Scientist: What surface does this nanobody cover on its target, a cupin domain-containing protein from Solirubrobacterales?

The target sequence is: MTGFSTVNLLEIEDSTGDRAPGMEARFGRKHLNSRDLGVSLFRYAPNLRSPMAHSHREQEEAYVVVAGSGRVLLDDQVQDLHQWDVVRVAPEIVRAFEAGPNGLDIIAIGGPKPPEGDGVPGTAAWPDAQ

The starting nanobody is: QVKLQESGGGLVQPGESLTLSCAVSVRDFIFPLMGWYRQAPGKQREMVASIMLDDDASYLDSVKGRFTVSRDNTKNTVKLQMNSLKPEDTAIYYCNAVRGYYEKTDDYWGQGTQVTVSS

Here is the predicted structure of the unmutated complex.
Amino acid sequence: MTGFSTVNLLEIEDSTGDRAPGMEARFGRKHLNSRDLGVSLFRYAPNLRSPMAHSHREQEEAYVVVAGSGRVLLDDQVQDLHQWDVVRVAPEIVRAFEAGPNGLDIIAIGGPKPPEGDGVPGTAAWPDAQ
Amino acid sequence: QVKLQESGGGLVQPGESLTLSCAVSVRDFIFPLMGWYRQAPGKQREMVASIMLDDDASYLDSVKGRFTVSRDNTKNTVKLQMNSLKPEDTAIYYCNAVRGYYEKTDDYWGQGTQVTVSS
Repeated sequence: MTGFSTVNLLEIEDSTGDRAPGMEARFGRKHLNSRDLGVSLFRYAPNLRSPMAHSHREQEEAYVVVAGSGRVLLDDQVQDLHQWDVVRVAPEIVRAFEAGPNGLDIIAIGGPKPPEGDGVPGTAAWPDAQ
Repeated sequence: QVKLQESGGGLVQPGESLTLSCAVSVRDFIFPLMGWYRQAPGKQREMVASIMLDDDASYLDSVKGRFTVSRDNTKNTVKLQMNSLKPEDTAIYYCNAVRGYYEKTDDYWGQGTQVTVSS
């Protein structure tokens, strides 16, 4: 492994394929051959609620809003997201995202993860429409 | 509407290999977590292998190095390559897919496929 590597996240294949209309997920850890850092791009079409809610066993994550706006659900609390907001999320907190009217692009940054895997599926408890 | 169909089970000799495959009938669903469980007669169902959307895989300790899980999100399939099979691997193997989203979590199971490794 060399001491540095570069990848353009938009050149990484979208892991959702054609199964999640309006969503892209592009995972950088493997493409960067990174030991300690995950860096991924998630893109959500306008008004889309992510079909994925999850937490982690060990990995703290941060999410940077690089375009658009939206909301994040953190366990049972909702926060508004604006461009350049950064959200740090402790491993056990279930998180899910919702894009605003102009979509939402986020960079997810994760720390070291255990070799046996780290992600835990969760349930999003979005409040009913208001 | 979502249906999981396993294939690839059968009877083999110790040391041989099998590939299990699971096809998921879908509309616009994506599954953050897919995987394989097994249940031998008189035992509890146990997780054998799981795989996340980013290909992050987890394995039961007794199968590490022998089994490999993979997924193809374009075809919405998950596969389990089982090498160096042992009699203790004999079980019914079940495909599992999990979707956590919105107001509920959906957990889907196949009917199972028998794997028998003769002693």

Colleague: Mostly loops, with a few strand residues. The target offers nonpolar patches at F27, P51, M52 and P121, basic side chains such as K30, R49 and K113, and exposed backbone. Numbering runs sequentially along each chain, not by an antibody scheme. All the structures and binding outcomes here are computed rather than measured.

Scientist: Does P32L with L33V, in the binder's CDR1, reduce binding?

Colleague: Yes, predicted binding falls. Binder P32 rests against target M52, and binder L33 against target P121, but the mutant has no reliable placement. The fit may depend on their shapes, though neither substitution can be blamed alone.

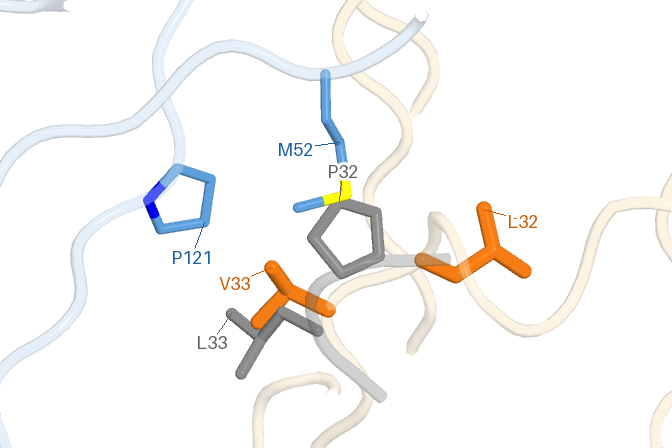
P32L and L33V near target M52 and P121, with old side chains gray, new ones orange and target residues blue. Dashes in these pictures mark polar contacts in a single prediction; a bond that most other predictions lack is treated as absent in the text.

Scientist: Tell me whether Y101V, in CDR3, affects binding.

Colleague: It doesn't appear to in the prediction, so the starting design stays. The tyrosine lies against target P51, while the smaller valine only grazes P51 and T123. That suggests the aromatic ring is dispensable.

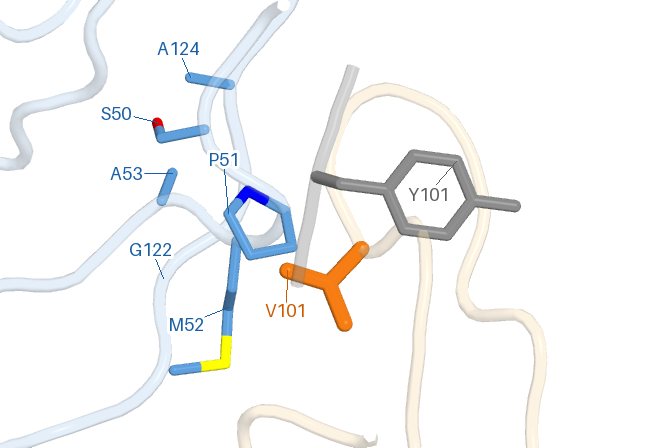
Y101V near target S50, P51 and A124.

Scientist: With I30S in CDR1, would the binder hold on more firmly?

Colleague: No, less firmly, as modelled. The isoleucine sits against target T16, and with serine no dependable binding arrangement emerges. A small polar side chain probably cannot replace that nonpolar contact.

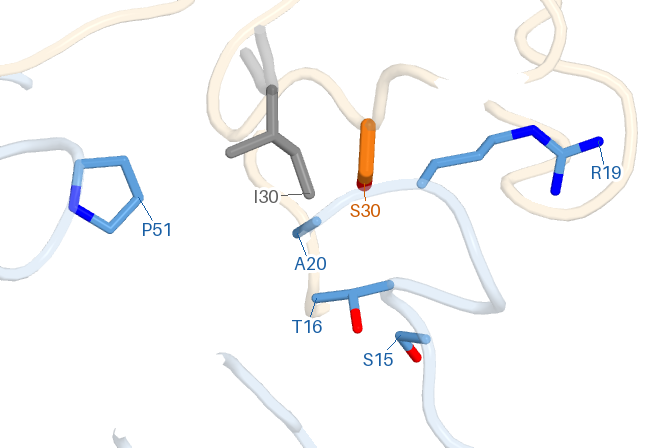
I30S near target T16, R19 and A20.

Scientist: Does Y102D with E103Q, in CDR3, reduce binding?

Colleague: No, predicted binding increases, and this becomes the best design so far. Where tyrosine leaned on target R49, binder D102 forms a salt bridge with it. Binder Q103 keeps the backbone hydrogen bond to target A124, and adds contact with A125 and a hydrogen bond to the W126 backbone. Elsewhere, binder L33 reaches target M52 and binder D56 and A57 bond to target G117, while binder S58 loses its bond to target E116. Charge pairing plausibly helps, but the two substitutions share the credit.

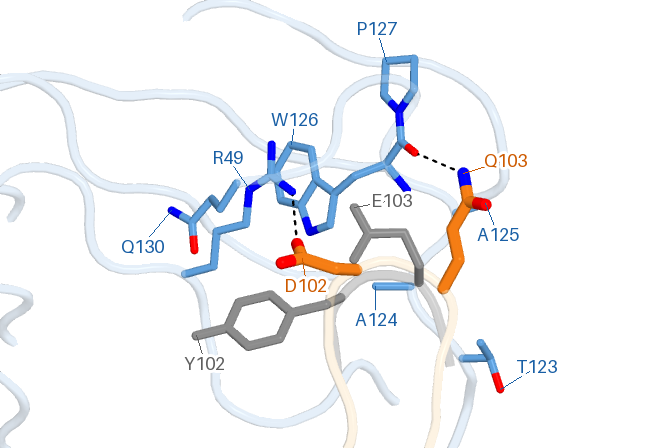
Y102D and E103Q near target R49, A124, A125 and W126.

Scientist: On that new background, does P32L alone affect binding?

Colleague: It seems to: computed binding weakens sharply. The proline nestles against target P51 and M52, whereas the leucine mutant cannot be placed with confidence. Proline's compact ring may both fit this patch and hold CDR1 in shape.

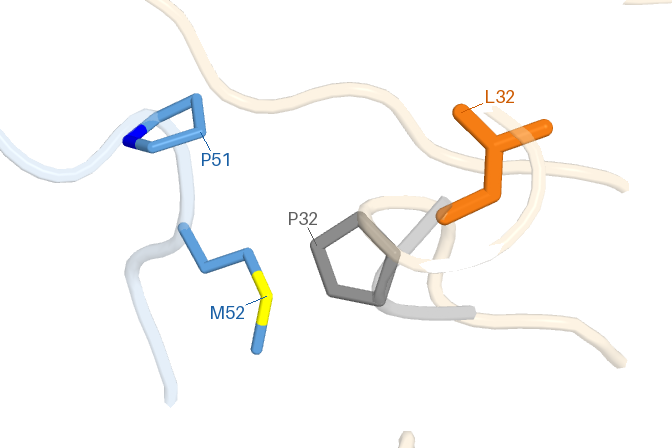
P32L near target P51 and M52.

Scientist: Would I30W give a firmer hold?

Colleague: No, a weaker one is predicted. The isoleucine contacts target T16, R19 and A20, with a backbone hydrogen bond to R19. Tryptophan keeps T16 and A20 and reaches target M23 and P51, but binder positions 29 and 30 both lose their backbone bonds to R19. Contacts with target E116 and G117 go too. The bulky ring may push the loops out of alignment.

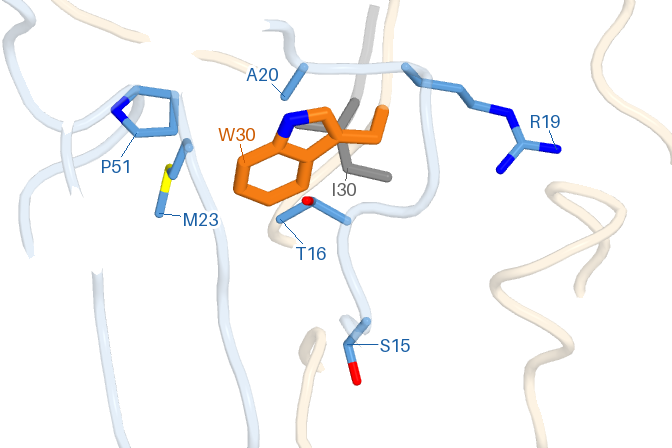
I30W near target T16, R19, A20, M23 and P51.

Scientist: Does D54M, in CDR2, reduce binding?

Colleague: Yes, greatly, according to the prediction. The aspartate lies against target F27, and methionine leaves no convincing complex. That contact doesn't explain the loss, since methionine usually suits an aromatic neighbour. Aspartate's charge or its influence on the loop may matter more.

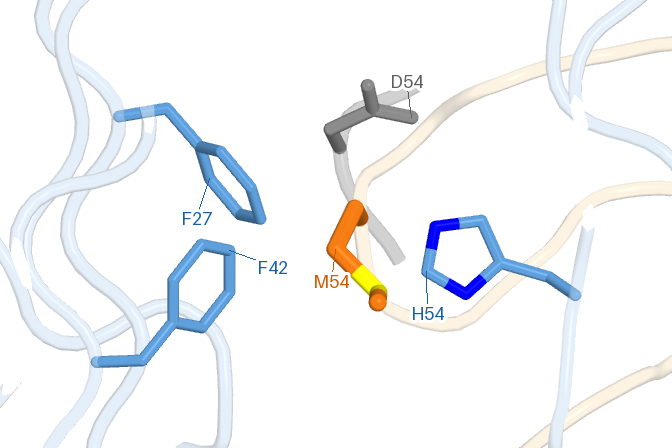
D54M near target F27, F42 and H54.

Scientist: Tell me whether I30E changes how the binder holds on.

Colleague: It seems to: modelled binding is far weaker. Isoleucine's fit against target T16, R19 and A20 gives way to an uncertain placement, even though glutamate could in principle pair with R19. Taken with serine and tryptophan, this suggests a preference for a medium-sized nonpolar side chain.

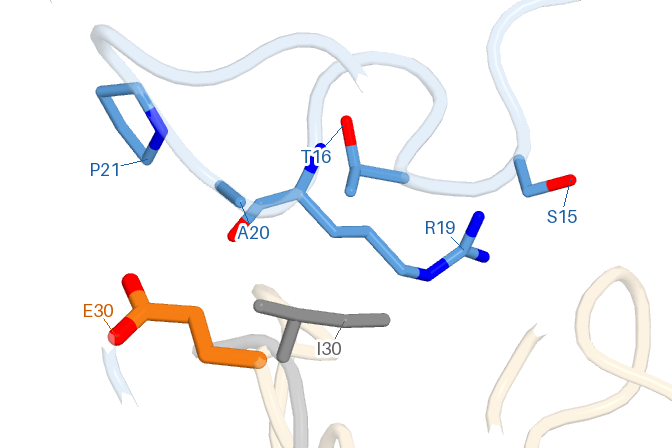
I30E near target T16, R19 and A20.

Scientist: With L53Y in CDR2 and Y101R in CDR3, would the grip be firmer?

Colleague: No, it is expected to be much looser. Binder L53 contacts target S15 and F27; tyrosine keeps F27 but trades S15 for F42 and M52. Binder position 101 goes from brushing target S50 and P51 to brushing T123 and A124. Some contacts appear elsewhere, but binder P32 loses target P51 and binder L33 loses target M52. The larger ring may crowd CDR1, though this mutant cannot separate the two substitutions.

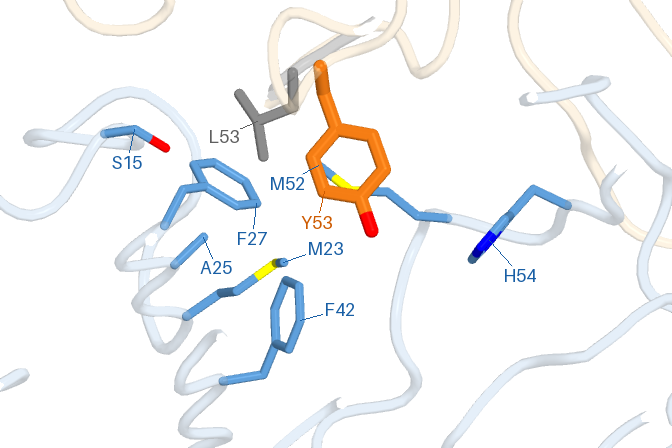
L53Y near target S15, F27, F42 and M52.

Scientist: Does L53Y with S58Y, both in CDR2, reduce binding?

Colleague: Yes, the predicted drop is large. Beforehand, the leucine meets target S15 and F27, and the serine just reaches target G117. With two tyrosines there is no trustworthy arrangement to inspect. Added bulk at either position could be responsible.

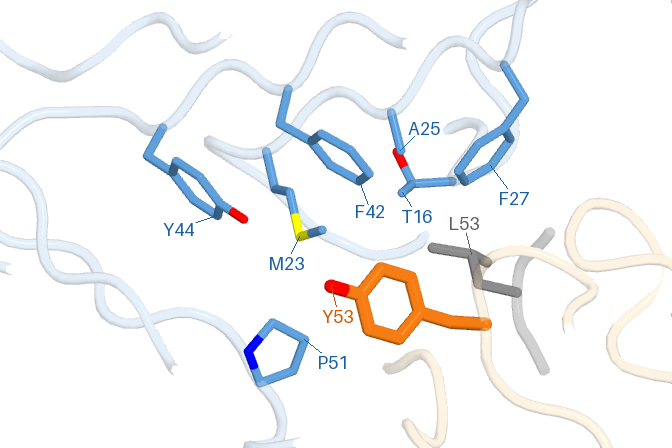
L53Y near target M23, F27 and F42.

Scientist: Does Y101R by itself affect binding?

Colleague: It seems to: computed binding weakens. Faint contact with target S50 and P51 again becomes faint contact with T123 and A124, while binder D56 and Y59 lose target G117 and E116, respectively. A positive charge may be unwelcome near target R49. The loss is smaller than when L53Y accompanies it, suggesting that L53Y does harm of its own.

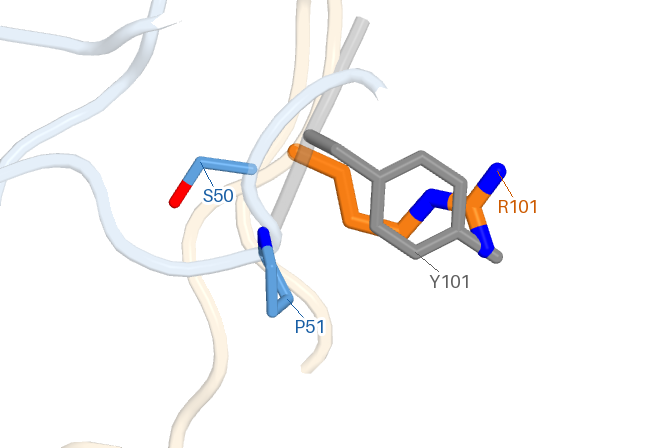
Y101R near target S50 and P51.

Scientist: Would the binder hold more firmly with D55T in CDR2?

Colleague: No, far less firmly in the prediction. The aspartate only skims target K30 here, though they form a salt bridge in the starting design, and the threonine mutant finds no reliable position. So light a contact hardly explains the drop; lost charge or an altered turn might.

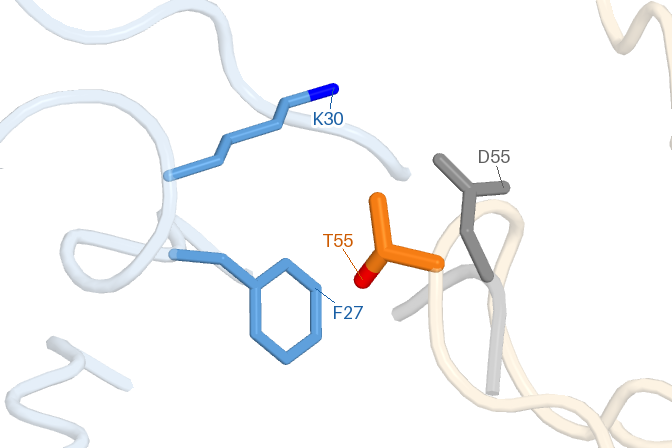
D55T near target F27 and K30.

Scientist: Does Y101V reduce binding now that the binder carries D102 and Q103?

Colleague: No, it increases predicted binding, and joins them in the best design so far. The tyrosine only grazes target S50 and P51, whereas valine settles against R49 and P51. The same substitution was neutral earlier, so its changed neighbours probably position the loop to suit a compact nonpolar side chain.

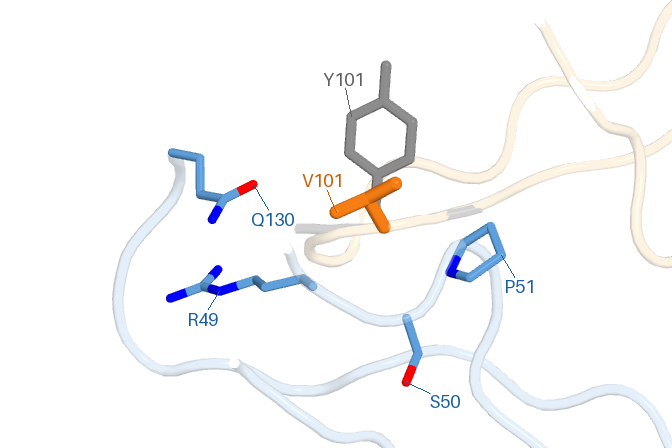
Y101V near target R49, S50 and P51.

Scientist: Tell me whether M52E, in the binder's CDR2, affects binding.

Colleague: It seems to: modelled binding improves, and the substitution is kept. Methionine simply rests on target G119. Glutamate forms a salt bridge with target K113 and hydrogen bonds to the D118 and G119 backbone, so a carboxylate appears better matched to this polar site. Binder D54 also gains bonds to target K30 and K113, and binder L53 reaches target M52. These gains apparently outweigh two lost CDR1 contacts and a lost bond to target G117.

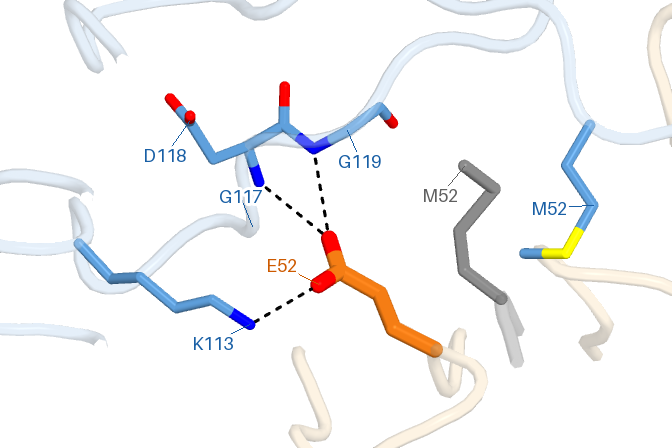
Binder M52E near target K113, D118 and G119.

Scientist: Would adding A57T in CDR2 tighten the hold?

Colleague: No, it is predicted to hold about as firmly as before, so alanine stays. Either side chain makes only glancing contact with target P115, which probably leaves threonine little to gain. Binder S58 loses a hydrogen bond to the target G117 backbone without evident cost.

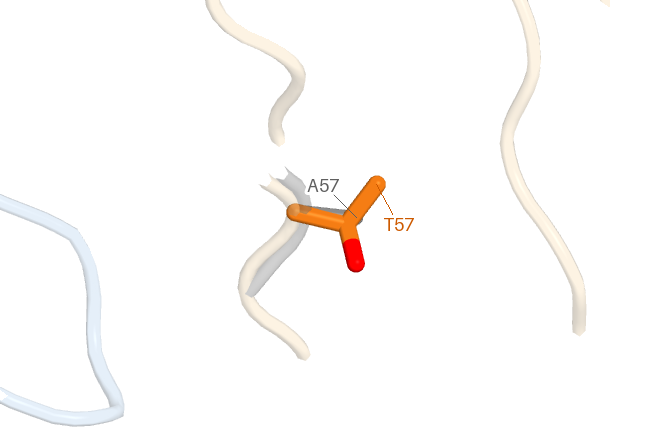
A57T, with no target residue close enough to be drawn.

Scientist: Which design comes out best overall?

Colleague: The one carrying M52E, Y101V, Y102D and E103Q. It is predicted to bind far better than the start, with a confidently modelled interface.

Its sequence is: QVKLQESGGGLVQPGESLTLSCAVSVRDFIFPLMGWYRQAPGKQREMVASIELDDDASYLDSVKGRFTVSRDNTKNTVKLQMNSLKPEDTAIYYCNAVRGVDQKTDDYWGQGTQVTVSS

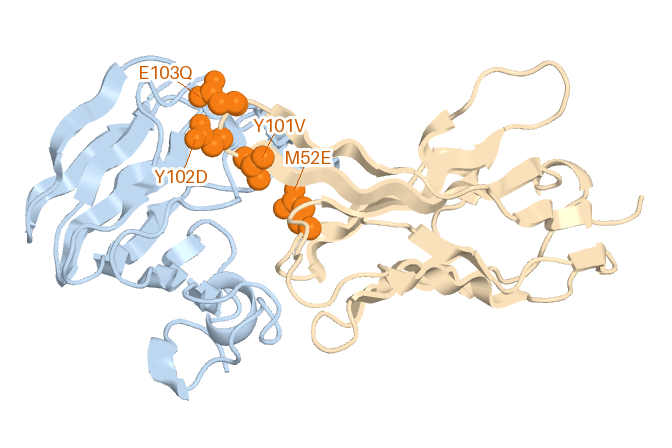
The whole final complex, with the target pale blue, the binder pale orange and side chains that differ from the start as orange spheres.

Scientist: So what does this target want from a binder?

Colleague: The predictions favor acidic side chains facing its basic ones: binder E52, D54 and D56 around target K113, binder D55 near target K30, and binder D102 against target R49. They favor modestly sized nonpolar residues for packing: binder I30 on target T16, R19 and A20, binder P32 on target M52, binder L33 on target P121, binder L53 on target F27, and binder V101 on target P51. The favored design also bonds to exposed target backbone through binder E52, S58 and Q103.

They disfavor small polar, charged or very bulky replacements for binder I30, leucine at 32, arginine at 101, and giving up the aspartates at 54 and 55. Tyrosine at 53 also looks unfavorable, though it appears only in pairs. Context matters too, since valine at 101 improves predicted binding only once D102 and Q103 are in place.